Nanobody variants against a Zavarzinia monooxygenase

Target, a monooxygenase from Zavarzinia (possibly a single domain): MSEAATRHEGPSNNMVGPVLRAGELADVIVEAIRRDNPDDDVNVIDKRAYLRVQVDGECVVRRATVEELLRRPFLMQEIEPILASFAGQIEATERYIRFFLDNRR

Starting nanobody: QVQLVESGGGLVRTGGSLRLSCAASGSTSSIYFMKWYRQAPGLQREWIATIGKTGRTSYASSVEGRFTGSRENEETVYLYLNNLEPEDTAVYYCEVDLNLSEPGYWGQGTQVTVSS

Residues are numbered sequentially along each chain. None of these binders has been made or assayed; all structures and binding outcomes are computed.

The target site is rich in charge. A helix carrying Arg34, Arg35 and Asp36 leads into a loop of Pro38, Asp39, Asp40 and Asp41. Nearby strands present Glu58, Val60, Arg62, Tyr96 and Arg98, and another helix supplies Glu68. The starting binder sets CDR2 against the acidic loop and CDR3 against the strands, with CDR1 reaching both. Its framework Tyr37 hydrogen-bonds to target Glu68, and its Trp47 rests on target Arg35.

Variant 1. The starting binder receives G52N/L100V, and the predicted outcome is a large decline in binding. Beforehand, binder Gly52 in CDR2 grazes target Pro38 and Asp39, while Leu100 in CDR3 lies against target Val60, Arg62 and Tyr96. The variant has no reliable pose, so crowding at 52 and lost reach at 100 are only possible explanations.

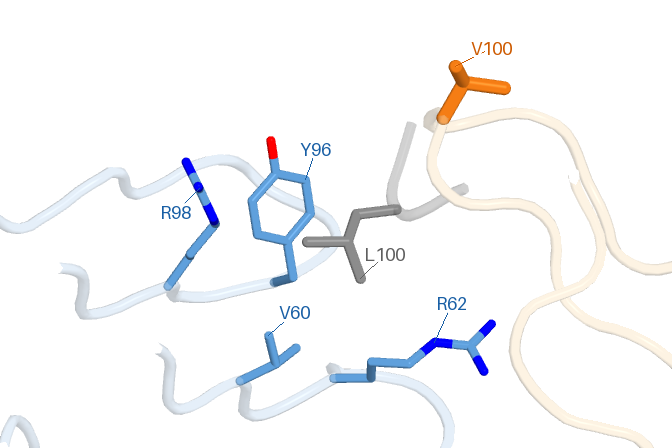
L100V overlaid on the earlier pose near target Val60, Arg62 and Tyr96, with the old side chain gray, the new one orange and target residues blue. Dashes in these pictures mark polar contacts in a single prediction; the discussion ignores those that don't recur across predictions.

Variant 2. G55A/R56L sharply reduces predicted affinity. In the starting CDR2, Gly55 brushes target Asp39, and Arg56 hydrogen-bonds to that residue's backbone and forms a salt bridge with target Asp41. The variant cannot be placed with confidence. Leucine's side chain can make neither polar interaction, a plausible cost beside an acidic loop.

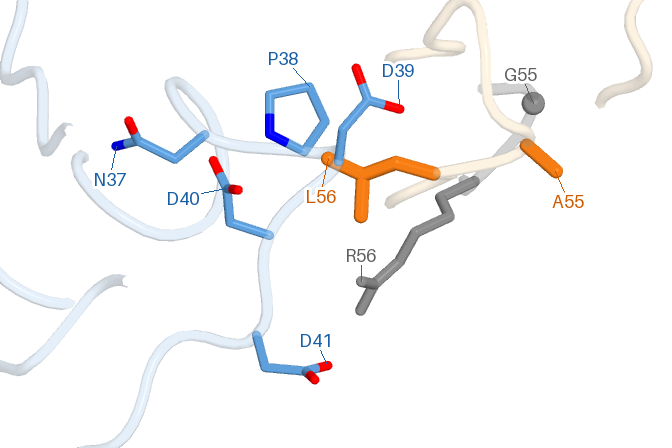
G55A/R56L overlaid on the earlier pose, beside target Asp39, Asp40 and Asp41.

Variant 3. Compared with the start, still the current lead, Y32V/L100N shows a large loss of predicted affinity. No dependable pose emerges. Valine cannot reproduce the hydrogen bond from CDR1 Tyr32 to target Glu58, and polar asparagine probably suits target Val60 and Tyr96 less well than leucine does.

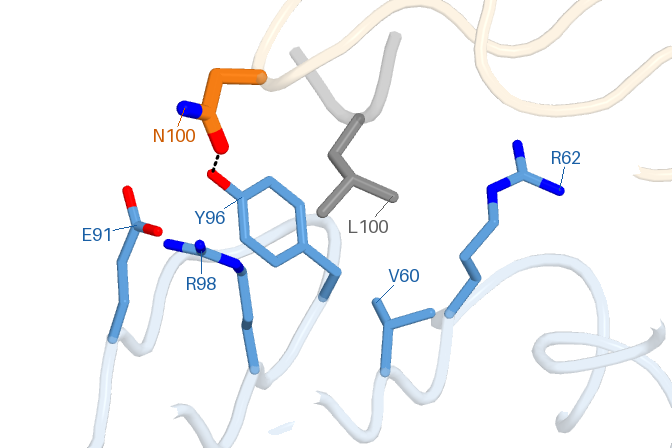
L100N with target Val60, Arg62 and Tyr96.

Variant 4. Versus the current lead, G52H/K53R is predicted to bind far worse. Its placement is uncertain. Binder Lys53 hydrogen-bonds to target Asp39 through its backbone, which arginine could also do. Suspicion therefore falls more on the ring added at binder position 52, close to the target loop.

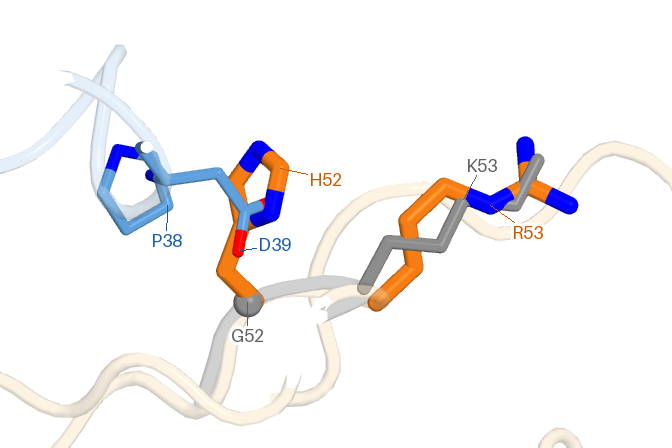
G52H/K53R overlaid on the earlier pose, near target Pro38 and Asp39.

Variant 5. F33L is computed to be strongly favorable for binding. In CDR1, leucine sits against target Asp36 and Pro38, as phenylalanine does before it. Elsewhere, binder Arg56 gains a hydrogen bond to the target Pro38 backbone, and binder Leu100 loses contact with target Arg62. The smaller side chain may let the neighboring loops settle better, though these modest shifts hardly explain so large a gain. This becomes the current lead.

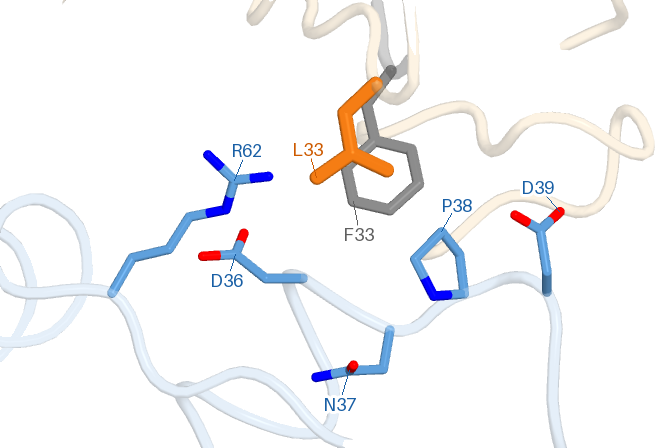
F33L with target Asp36, Pro38 and Arg62.

Variant 6. The binder takes G52E/L100D, and the expected result is a steep decline in binding. There is no trustworthy pose. Glutamate would bring bulk and negative charge next to target Asp39, while aspartate would replace the leucine that covers target Val60, Tyr96 and Arg98. Either could be responsible.

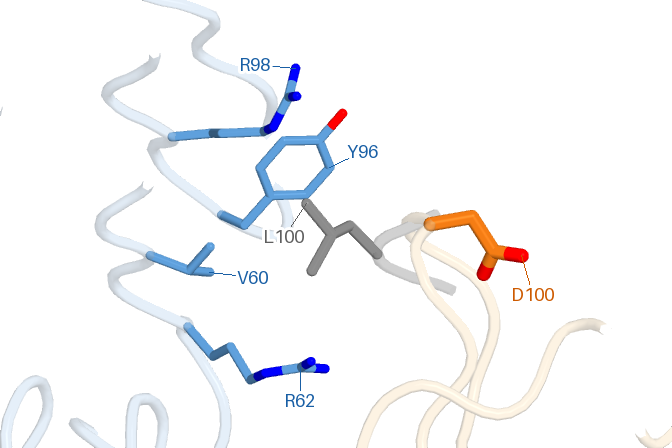
L100D overlaid on the earlier pose, near target Val60, Tyr96 and Arg98.

Variant 7. K53R/R56I greatly reduces modelled affinity. The bound arrangement is unresolved. Isoleucine cannot keep binder Arg56's hydrogen bonds to the target Pro38 and Asp39 backbone, or its salt bridge with target Asp41. An arginine at binder position 53 apparently does not compensate.

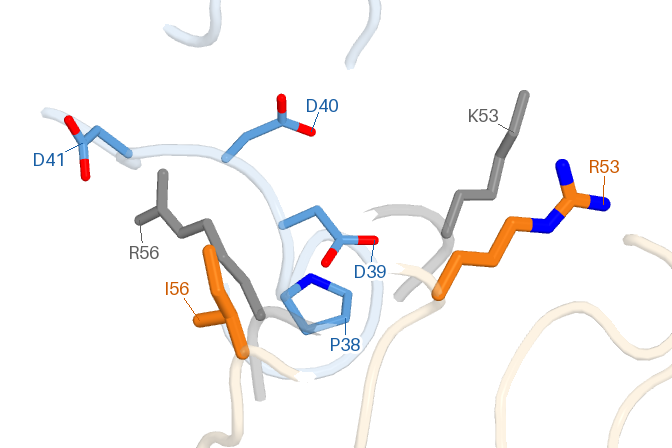
K53R/R56I with target Pro38, Asp39 and Asp41.

Variant 8. Compared with the current lead, the binder carrying Y32R/S58V shows a gain in predicted affinity. Binder Tyr32 has no stable contact in that lead, whereas Arg32 forms a salt bridge with target Glu58, despite lying near the target's positive Arg62. In CDR2, Ser58's hydrogen bond to the target Arg34 backbone gives way to nonpolar contact between valine and target Pro38. A salt bridge from binder Lys35 to target Asp36 is lost. Either new contact could drive the gain, and both substitutions are carried forward.

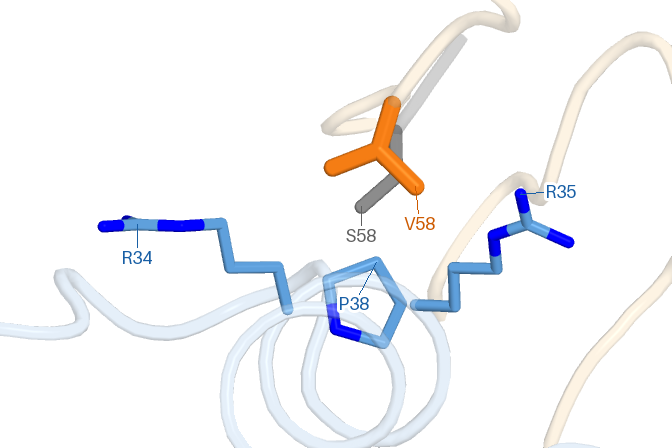
S58V with target Arg34, Arg35 and Pro38.

Variant 9. Against the new lead, G55N/L100K is expected to bind much worse. Binder Asn55, like glycine, only skims target Asp39. Binder Lys100 keeps contact with target Tyr96 but leaves Val60 and lies against the positive Arg98. The bridge from binder Arg32 to target Glu58 also disappears. Repulsion and lost nonpolar contact are likely contributors.

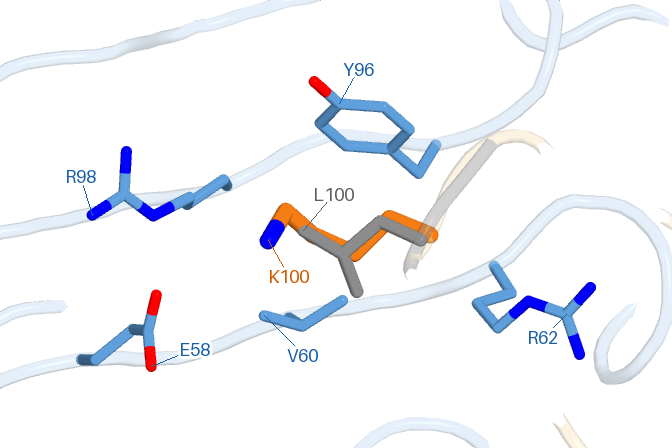
L100K with target Val60, Tyr96 and Arg98.

Variant 10. R56M/L100Y is strongly unfavorable for predicted binding. Binder Tyr100 retains contact with target Val60 and Tyr96 and adds hydrogen bonds to target Glu58 and Arg98. Binder Met56, however, merely leans on target Asp39, without arginine's hydrogen bond or its bridge to target Asp41. That loss seems to outweigh anything tyrosine offers, although neither substitution is tried alone.

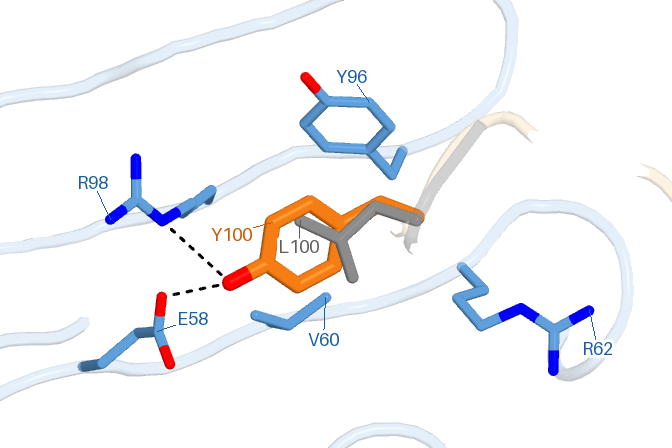
L100Y with target Glu58, Val60, Tyr96 and Arg98.

Variant 11. T54I/V58L is introduced, and predicted binding declines. Binder Ile54 keeps its backbone hydrogen bond to target Asp39 but lacks the hydroxyl through which threonine also bonds to it. Binder Leu58 reaches target Arg34 as well as Pro38, while binder Arg32 loses its bridge to target Glu58. The added nonpolar contact apparently does not repay the polar losses.

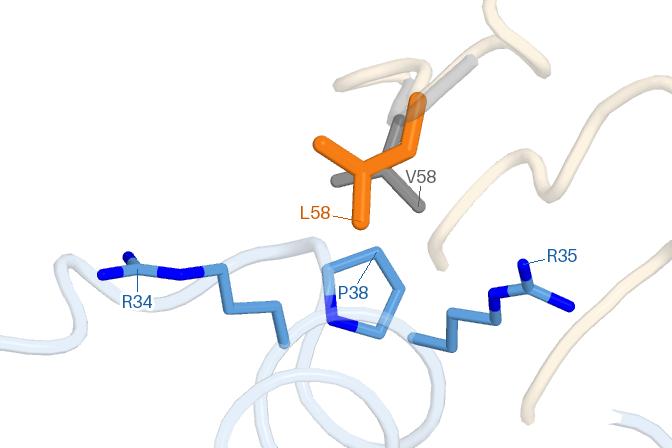
V58L with target Arg34, Arg35 and Pro38.

Variant 12. G52W/D97N severely reduces computed affinity. No convincing pose is found. Tryptophan probably cannot fit where binder Gly52 approaches the target loop, and neutral asparagine gives up the salt bridge from CDR3 Asp97 to target Arg62.

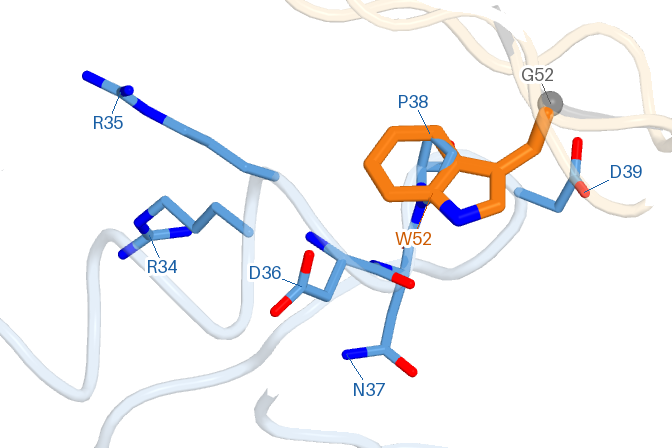
G52W overlaid on the earlier pose, near target Asp36, Pro38 and Asp39.

Variant 13. Relative to the current lead, L33Y/L100V shows a loss of predicted affinity. Binder Tyr33 still meets target Asp36 and Pro38 and adds a hydrogen bond to the Asp36 backbone. Binder Val100 still meets target Val60 and Tyr96. The contacts do not account for the decline.

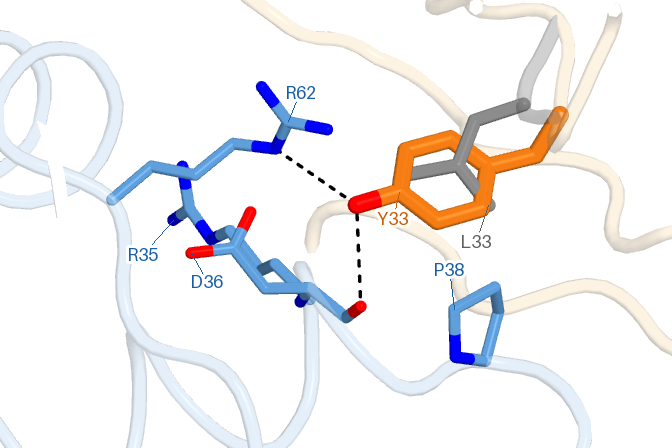
L33Y with target Asp36, Pro38 and Arg62.

Variant 14. Versus the current lead, L33F/K35R is predicted to bind about equally well. Binder Phe33 holds target Pro38 but loses Asp36. Binder Lys35 only grazes target Thr65, whereas its arginine replacement lies against target Arg62 despite their like charges. Given variant 5, restoring phenylalanine might be expected to hurt; the arginine, or the substitutions adopted since, may offset it. The lead is unchanged.

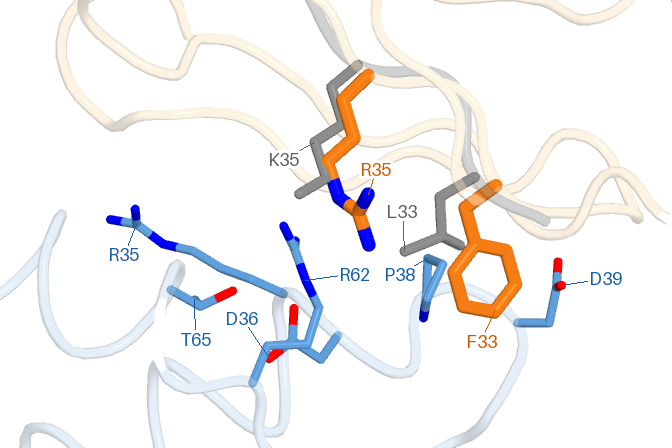
L33F/K35R with target Asp36, Pro38, Arg62 and Thr65.

Variant 15. S30N has essentially no effect on predicted binding. Neither serine nor asparagine at this CDR1 position makes lasting contact with the target, which probably explains the indifference. The substitution is not kept.

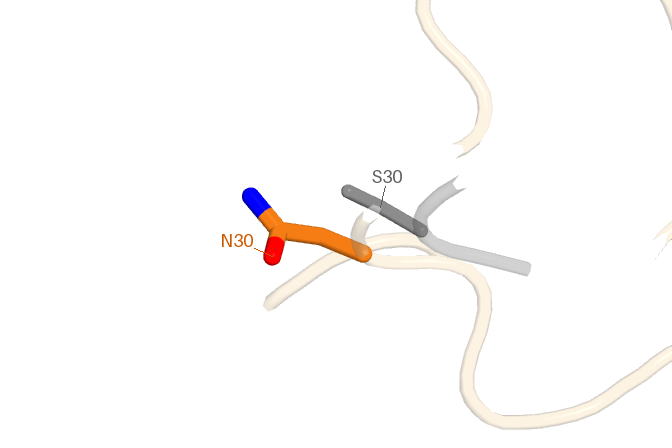
S30N, with no target residue close enough to be drawn.

Variant 16. The binder receives G52R/T54N, and the computed outcome is a large decline in binding. Its position on the target is uncertain. Once again a side chain replaces binder Gly52, and asparagine may also disturb the hydrogen bonding of binder Thr54 to target Asp39.

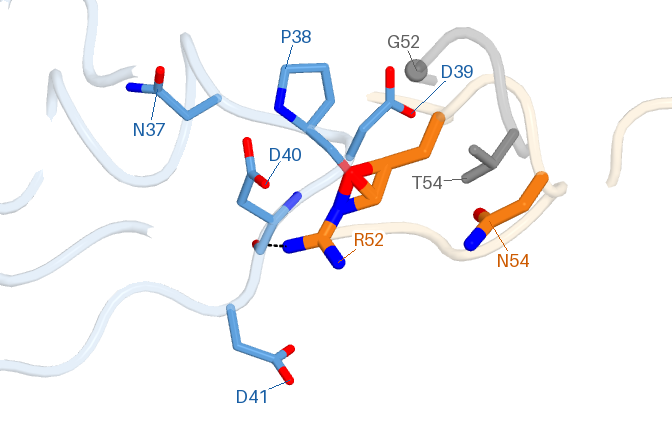
G52R/T54N with target Pro38, Asp39 and Asp40.

Variant 17. D97E/L98V enhances predicted affinity. Binder Glu97 preserves the salt bridge to target Arg62 and, being one methylene longer, also lies against that residue. Binder position 98 has no persistent contact before or after. Binder Leu33 now reaches target Arg62, and binder Val58 reaches target Arg35. A closer fit around target Arg62 is a reasonable inference, though Val98 may help indirectly by shaping CDR3. Both substitutions enter the current lead.

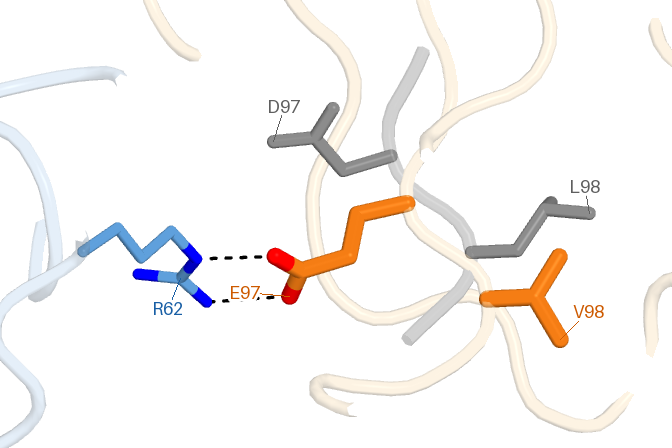
D97E/L98V with target Arg62.

Variant 18. Compared with that lead, R32H/L100M shows no appreciable change in predicted affinity. Binder His32 gives up the bridge to target Glu58 but also removes a positive charge from near target Arg62 and Arg98. Binder Met100 covers target Val60 and Tyr96 and extends to Arg62. Gains and losses may cancel, and the lead stays as it is.

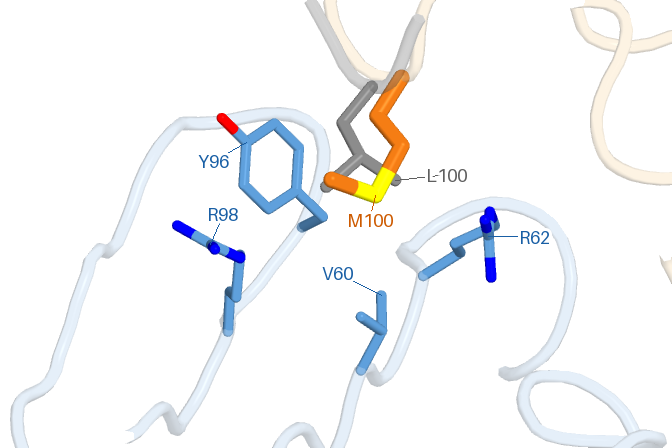
L100M with target Val60, Arg62 and Tyr96.

The best design overall is variant 17, which carries Y32R/F33L/S58V/D97E/L98V. Its interface is confidently modelled, and it is predicted to bind far better than the start.

Final sequence: QVQLVESGGGLVRTGGSLRLSCAASGSTSSIRLMKWYRQAPGLQREWIATIGKTGRTVYASSVEGRFTGSRENEETVYLYLNNLEPEDTAVYYCEVEVNLSEPGYWGQGTQVTVSS

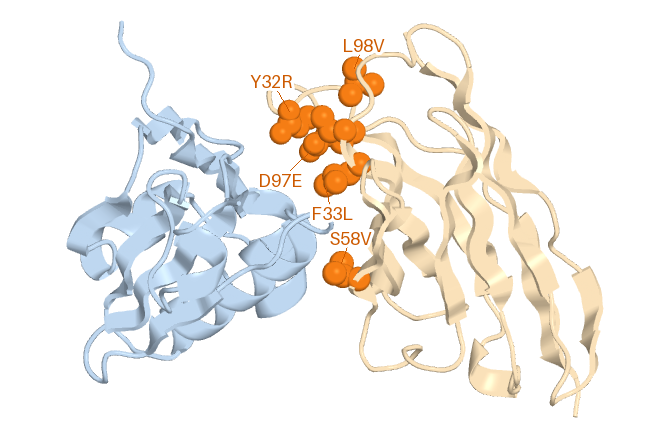
The final complex, with the target pale blue, the binder pale orange and the side chains that differ from the start as orange spheres.

At the target's acidic loop, the predictions favor a CDR2 that keeps Gly52 for close approach, Thr54 to hydrogen-bond with target Asp39, and Arg56 to pair with target Asp41. Around target Pro38 they favor modest aliphatic side chains, binder Leu33 and Val58, although only the leucine's benefit is seen in isolation. On the strands they favor an acid at binder position 97 facing target Arg62, with glutamate in the best design, and a nonpolar residue at 100, leucine or perhaps methionine, over target Val60 and Tyr96. Binder Arg32 can pair with target Glu58 but appears replaceable. Framework Tyr37 and Trp47 retain their contacts in the final design and are never varied.

The predictions argue against adding a side chain at binder position 52 or 55, making 54 or 56 nonpolar, or placing a charged or small polar residue at 100. These cautions all come from paired substitutions and are firmest for Gly52 and Arg56, where every replacement accompanies a large predicted loss.